# Mutating a nanobody against a bacterial DUF3024 protein

The target is a bacterial DUF3024 domain-containing protein, possibly just one domain of it. The binder is a 119-residue nanobody, numbered sequentially. All structures and outcomes here come from computation, and none has been measured.

Target: MATKANIKIRDFSDTDVWTVRQTLDERWGKDKTDIQLADVEVRLRSADRELSTCPALFWEYKDSNFVIFKIGRSTYKTQFYYKGRDQYGTEVPSFDNVLDCIVTVLQVHADLERDKAQQSE

Starting nanobody: QVQLQESGGGLVQAGGSLRLSCAASGITFSNVPVAWYRQTPGKQRERIAIIRTSEIIEYVDSVKGRFTISRDDAKNTMYLQMNSLIPEDTAVYYCNLSMDFFNIRVKFWGRGTQVTVSS

Predicted complex (target, then binder):
């Protein structure tokens, strides 16, 4: 039986934020990113007429802006935007834990950096 | 890190005025839409004033003619001048900054400042 449409998605846990913090530090070093708690407005299904508001973690690294956002109690999505407009996501439509979520988006970003470096040479 | 700090709230008599300030760090106001919201207990936050990137300013009807939103780009600060205050204006006031990307809008909030209007 479906629940009411207005079920509130809880904020990220301290453990979720810690996991993202540690992974970013390992990838790029300490003090290279600042994780910001935010909200995102997004259309979750293409047929939706209204935007949904989801809890989000946001950070910047070089020319990229990253979001991890919750679309359910333990369901995460992620994407980043290169130069403010080129959207990059993952091949996985959603994740059931934040660690797999961040590791995967960082791999997509690493692939982009490698591709851009080859083009400049 | 984006940080928004409101100030200027407090207790004021009906008919009085207050000026709220919101200082930003980690991002520049001049390139993004900025807004003031307010919230009373038990209700959702209501956007009451916005400056869009096109410099169009919009207000909800309940504050038109009494409140003025502005920004000072040199100080990276947004303001809300509130005149002719009434008890119904009692609320926590939040500044808000939105960043638009291709398919999402990311919203950043201040911690809020209480405004209380006594009769």
């Amino acid at each position: 039986m479906a629940t009411k449409a207005n079920i509130k998605i809880r904020d990220f846990s301290d453990t979720d934020v810690w996991t993202v913090r540690q992974t970013l530090d390992e990838r790029w070093g300490k003090d290279k990113t600042d994780i910001q708690l935010a909200d995102v407005e997004v259309r979750l299904r293409s047929a939706d007429r209204e935007l949904s508001t989801c809890p989000a973690l946001f950070w910047e690294y070089k020319d990229s802006n990253f979001v991890i956002f919750k679309i359910g109690r333990s369901t995460y999505k992620t994407q980043f935007y290169y130069k403010g407009r080129d959207q990059y996501g993952t091949e996985v439509p959603s994740f059931d834990n934040v660690l797999d979520c961040i590791v995967t988006v960082l791999q997509v970003h690493a692939d982009l950096e490698r591709d851009k470096a080859q083009q400049s040479e | 890190q984006v940080q928004l700090q409101e100030s200027g709230g407090g207790l004021v008599q009906a008919g009085g005025s207050l000026r709220l300030s919101c200082a930003a760090s980690g991002i520049t106001f001049s390139n993004v839409p900025v807004a003031w919201y307010r919230q009373t207990p038990g209700k959702q936050r209501e956007r009451i004033a916005i400056i869009r990137t096109s410099e169009i300013i919009e207000y909800v009807d309940s504050v038109k003619g009494r409140f003025t939103i502005s920004r000072d780009d040199a100080k990276n600060t947004m303001y809300l001048q509130m005149n002719s205050l009434i008890p119904e204006d009692t609320a926590v006031y939040y500044c808000n900054l939105s960043m638009d990307f291709f398919n999402i809008r990311v919203k950043f909030w201040g911690r809020g400042t209480q405004v209380t209007v006594s009769s």

The site lies mostly on the target's strands, with acidic Asp39 and Glu41 near nonpolar Val40, Val42, Phe58 and Val67, and aromatic Tyr81. The nanobody meets it chiefly through CDR3, pairing backbones with target Asp39 and Glu41. Every mutation is in the nanobody.

## Trial 1: F101W, F102Q, I104Y

Problem: How do these CDR3 mutations compare with the start?

Solution: They are predicted to be harmful. Binder Phe101 touches target Phe58, Asn65, Tyr81 and Gly84, whereas tryptophan keeps only Tyr81, perhaps through excess bulk. Tyr104 trades target Val67 and Tyr81 for Val40, Gln79 and Gln87, and position 102 stays peripheral.

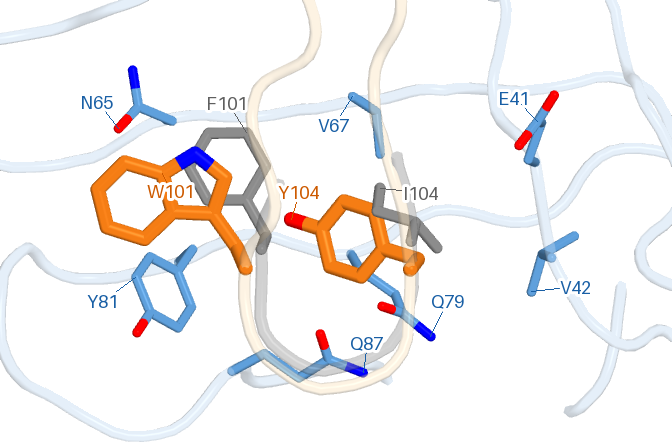
I104Y and F101W near target Val42 and Tyr81, with old side chains gray, new ones orange and target residues blue. These views use one predicted model apiece and draw its polar contacts as dashes; the discussion ignores those that don't recur across predictions.

## Trial 2: F101I, N103L, I104T

Problem: What about these smaller or less polar alternatives at 101 and 103, with threonine at 104?

Solution: The set is computed to be unfavorable. Binder Ile101 keeps phenylalanine's partners, but Leu103 cannot make asparagine's hydrogen bonds to target Gln79 and Tyr81. Thr104 hydrogen-bonds to Tyr81 while leaving Val42 and Val67, and binder Arg105 loses its salt bridge.

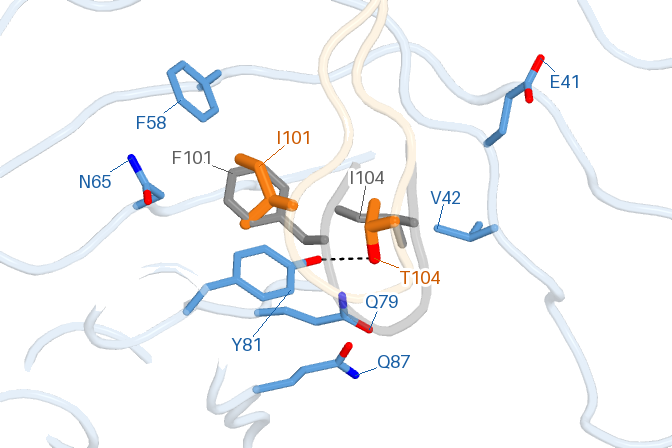
I104T and F101I near target Val42, Phe58 and Tyr81.

## Trial 3: F101V, F102V, R105D, K107A

Problem: What if two rings and two positive charges go?

Solution: This is predicted to be very damaging, and no reliable pose emerges. Binder Arg105 and Lys107 formed salt bridges with target Glu41, which Asp105 might repel. The valines also offer less packing surface.

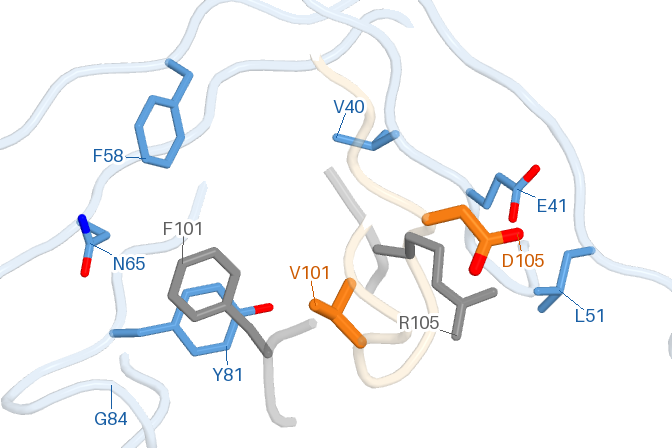
F101V and R105D overlaid on the earlier pose, near target Glu41 and Tyr81.

## Trial 4: M99Y, F101L, K107L

Problem: How do a tyrosine and two leucines fare?

Solution: They are predicted to be advantageous and become the running best. Binder Tyr99 replaces methionine against target Phe58, while Leu101 leaves that ring but keeps Asn65, Tyr81 and Gly84. Leu107 gives up the salt bridge, retains the backbone bond and packs against target Asp39 and Glu41. Individual contributions are unresolved.

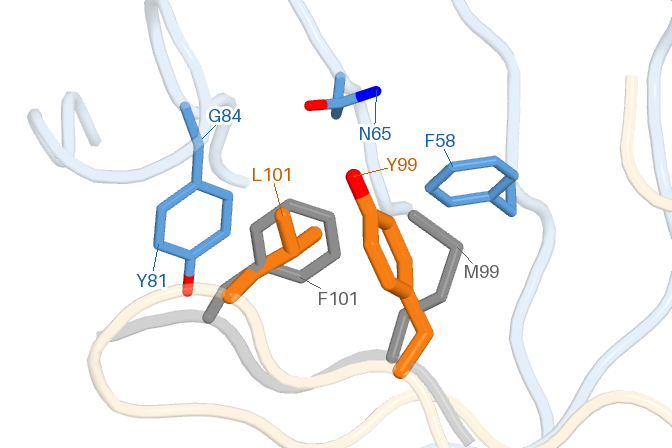
F101L and M99Y near target Phe58 and Tyr81.

## Trial 5: T28A, F102P, N103G, R105I

Problem: What follows from one CDR1 mutation and three in CDR3?

Solution: The combination is predicted to be helpful and is carried forward. Binder Pro102 keeps phenylalanine's packing on target Tyr81, adds a backbone hydrogen bond there and reaches Arg85. Gly103 forfeits asparagine's hydrogen bonds, but proline followed by glycine may suit a turn. Ile105 keeps only the backbone bond to target Glu41, and position 28 remains out of contact.

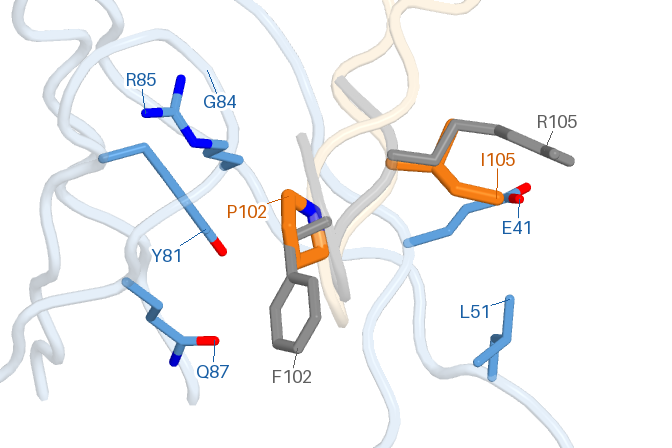
F102P and R105I near target Glu41, Tyr81 and Arg85.

## Trial 6: L107M

Problem: What does flexible methionine do at 107?

Solution: It is computed to be unfavorable. Contacts with target Asp39 and Glu41 persist, although binder Gln1 leaves target Gln36. Methionine may cost more to hold still.

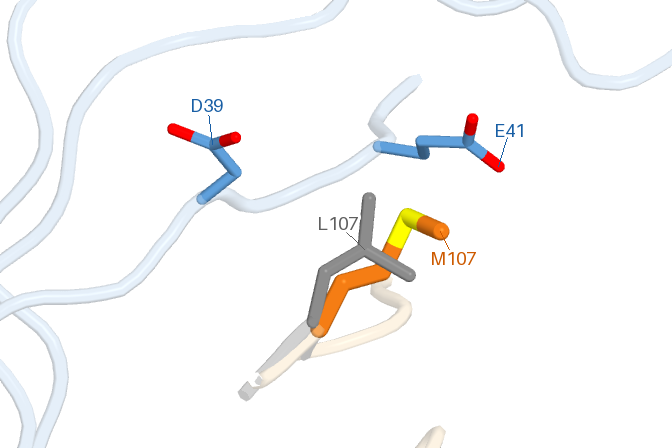
L107M beside target Asp39 and Glu41.

## Trial 7: L107F

Problem: And an aromatic ring there?

Solution: Phenylalanine is predicted to be very harmful. It keeps leucine's partners, while binder Val106 gains target Val40 and binder Gln1 loses target Gln36. These shifts hardly explain so large a drop.

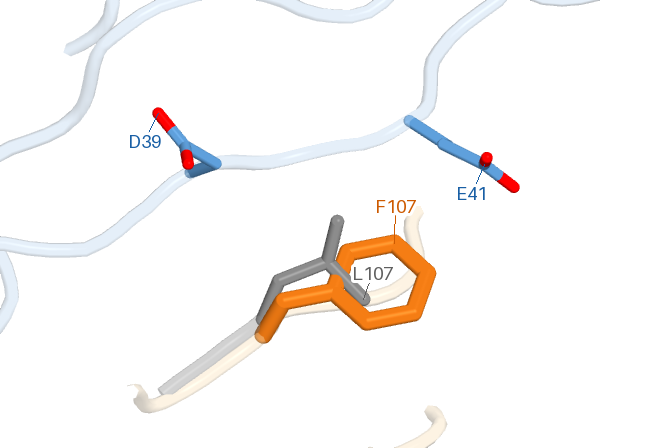
L107F beside target Asp39 and Glu41.

## Trial 8: L107G

Problem: What happens with no side chain at 107?

Solution: The predicted damage is large. Glycine keeps the backbone bond to target Asp39 but loses the packing on Asp39 and Glu41. Its flexibility may also loosen the pairing.

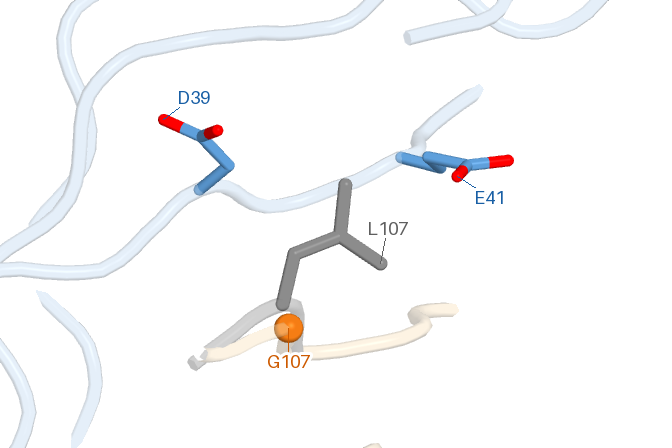
L107G beside target Asp39 and Glu41.

## Trial 9: D100P

Problem: How does another proline affect CDR3?

Solution: D100P is computed to be favorable and joins the running best. Neither residue steadily touches the target, but binder Ile104 shifts from target Val40 and Phe69 to Val67. Proline may stiffen the loop, or shedding a negative charge may help near an acidic site.

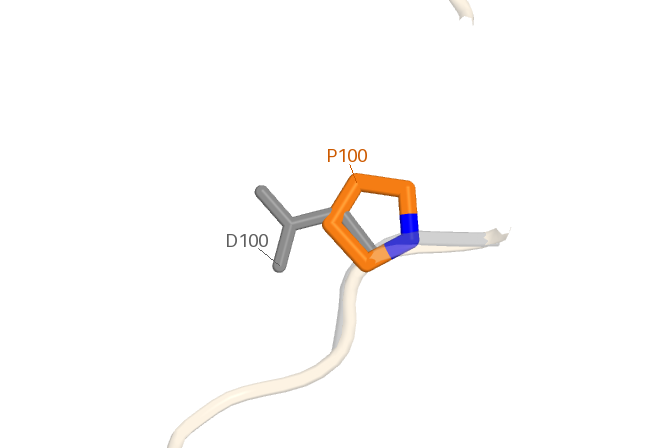
D100P, with no target residue close enough to draw.

## Trial 10: I104L

Problem: Does side-chain branching matter at 104?

Solution: Leucine is predicted to be tolerated, with no gain, so isoleucine stays. It keeps target Val42 and exchanges Val67 and Tyr81 for Val40, Phe69 and Gln79. This largely nonpolar patch apparently accepts either shape.

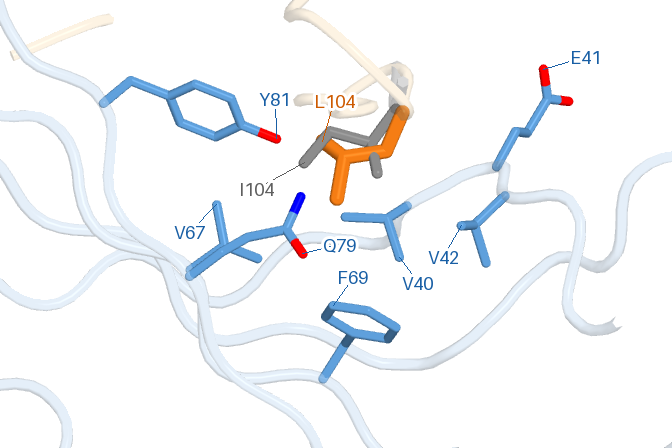
I104L among target Val40, Val42, Val67 and Phe69.

## Trial 11: E58N

Problem: What does removing a CDR2 charge do?

Solution: It is predicted to be harmless but is not adopted. Binder position 58 has no lasting target contact with either side chain.

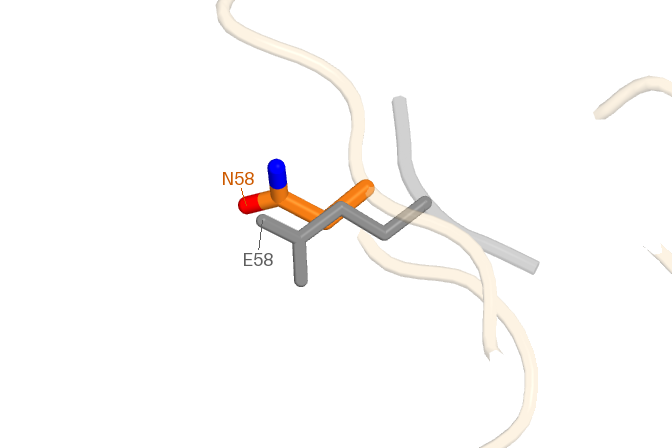
E58N, with no target residue within drawing range.

## Trial 12: Y99G, G103E, I104L, V106L

Problem: How do these four CDR3 mutations work together?

Solution: They are computed to be strongly unfavorable, and the pose shifts. Binder Gly99 loses target Phe58, which Leu106 still touches, and binder Pro102 separates from target Tyr81. Glu103 only grazes the target and may disturb the turn. I104L was tolerated alone, so suspicion falls on the others.

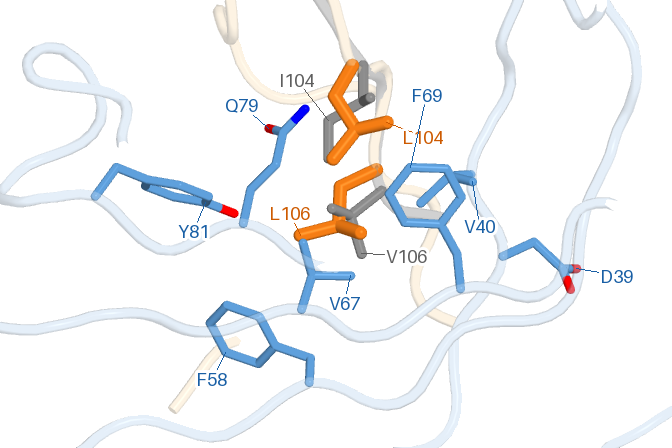
I104L and V106L near target Val40, Phe58 and Val67.

## Trial 13: L101I

Problem: Are leucine and isoleucine interchangeable at 101?

Solution: The swap is predicted to be severely damaging. Isoleucine keeps target Tyr81 but loses Gly84, and binder Pro102 loses target Arg85. Branching next to the backbone may fit this loop poorly.

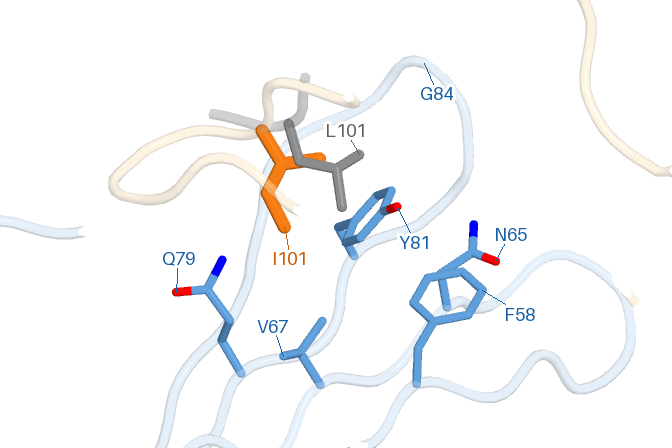
L101I near target Tyr81 and Gly84.

## Trial 14: S98G

Problem: What does glycine do at 98?

Solution: S98G is predicted to be tolerated, and serine stays. Neither makes a stable target contact, and binder Ile104 lets go of target Val67 at no apparent cost.

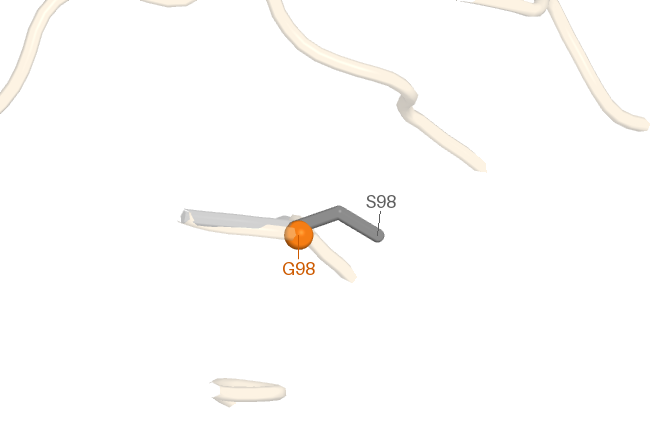
S98G, with no target residue near enough to show.

## Trial 15: F29I, P33H, I104L

Problem: What if two CDR1 mutations accompany I104L?

Solution: The trio is predicted to be harmful. Binder Leu104 packs as it did alone, while binder Gln1 loses target Gln36. Positions 29 and 33 have no steady target contact, so they may act through the nanobody's own structure.

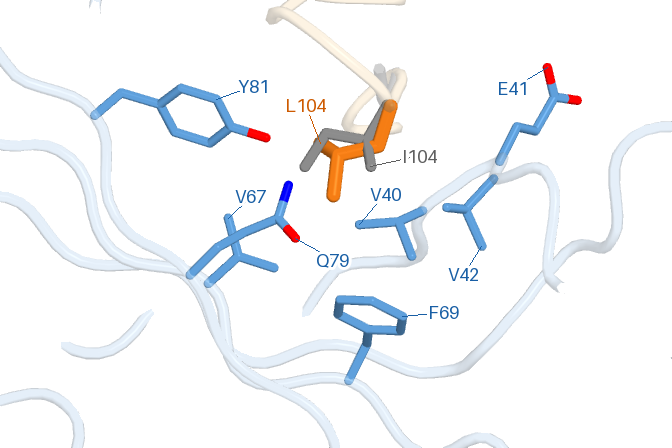
I104L near target Val40, Val42 and Phe69.

## Trial 16: I105R, V106M, L107R, F108W

Problem: How do two arginines and two larger neighbors fare?

Solution: The result is computed to be highly unfavorable. Yet both arginines form salt bridges with target Glu41, binder Met106 adds target Val40 and Val67, and binder Trp108 hydrogen-bonds to target Gln36. The contacts do not account for the decline.

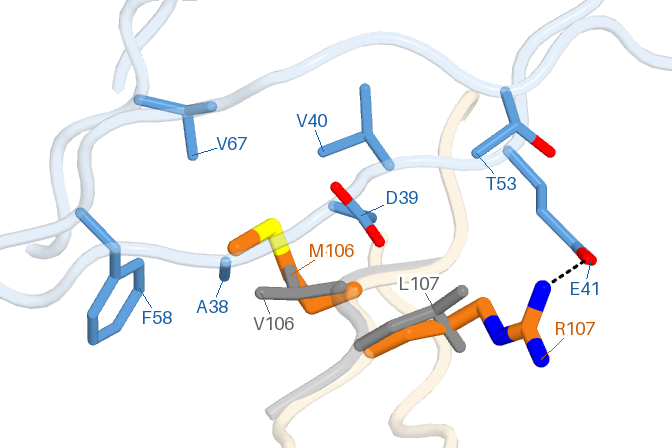
V106M and L107R near target Val40, Glu41 and Phe58.

## Trial 17: L101D, P102R, I105F

Problem: What do two charges and a ring bring?

Solution: They are predicted to be very damaging, and the nanobody docks differently. Binder Asp101 and Arg102 lose their predecessors' hold on target Tyr81. Phe105 abandons the backbone bond to target Glu41 and settles on Val40, Val42, Val67 and Phe69, the patch that position 104 used.

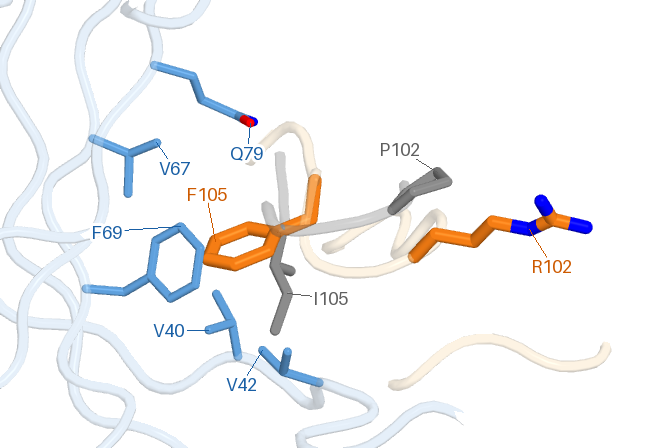
I105F and P102R, with the old binder overlaid on the new pose, near target Val40, Val42 and Phe69.

## Trial 18: L101V, P102S, V106A, L107A

Problem: What happens with smaller side chains along CDR3?

Solution: The predicted harm is severe, with no trustworthy pose. The replaced residues packed against target Tyr81, Phe58, Asp39 and Glu41, so too much surface is probably lost at once.

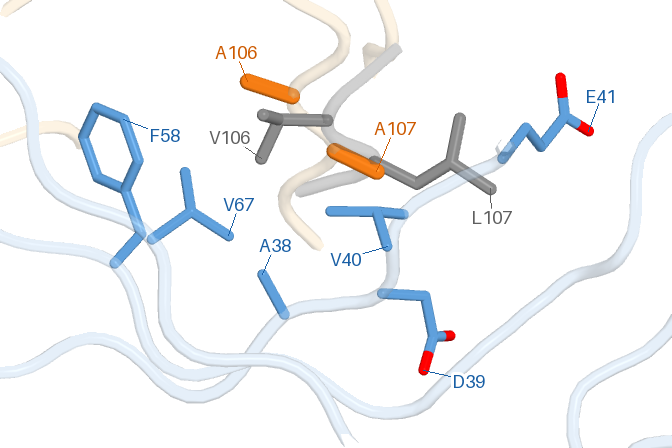
L107A and V106A overlaid on the earlier pose, near target Asp39, Glu41 and Phe58.

## What this target wants

The overall best comes from trial 9 and carries T28A, M99Y, D100P, F101L, F102P, N103G, R105I and K107L. It is computed to be far more favorable than the start, with a confidently modelled interface.

Final nanobody: QVQLQESGGGLVQAGGSLRLSCAASGIAFSNVPVAWYRQTPGKQRERIAIIRTSEIIEYVDSVKGRFTISRDDAKNTMYLQMNSLIPEDTAVYYCNLSYPLPGIIVLFWGRGTQVTVSS

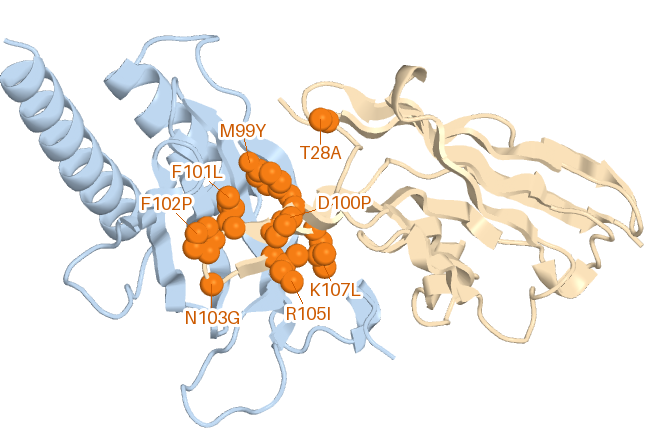
The final complex, target pale blue and binder pale orange, with side chains that differ from the start as orange spheres.

The predictions favor a largely nonpolar CDR3 whose backbone at 105 and 107 pairs with target Glu41 and Asp39. Single mutations give the firmest guidance: leucine at 107, leucine at 101 against target Tyr81 and Gly84, isoleucine or leucine at 104 beside target Val42, and proline at 100.

Binder Tyr99, Pro102, Gly103 and Ile105 have support only in combination. Tyr99, Val106 and Phe108 cover target Phe58, and Pro102 holds Tyr81. The unmutated framework residues Gln1, Val2 and Trp109 add contacts around target Asp34, Gln36 and Asp39.

The predictions disfavor isoleucine at 101, methionine, phenylalanine or glycine at 107, and shrinking several contact residues together. Although the site is partly acidic, the most favored design makes no salt bridge to target Glu41.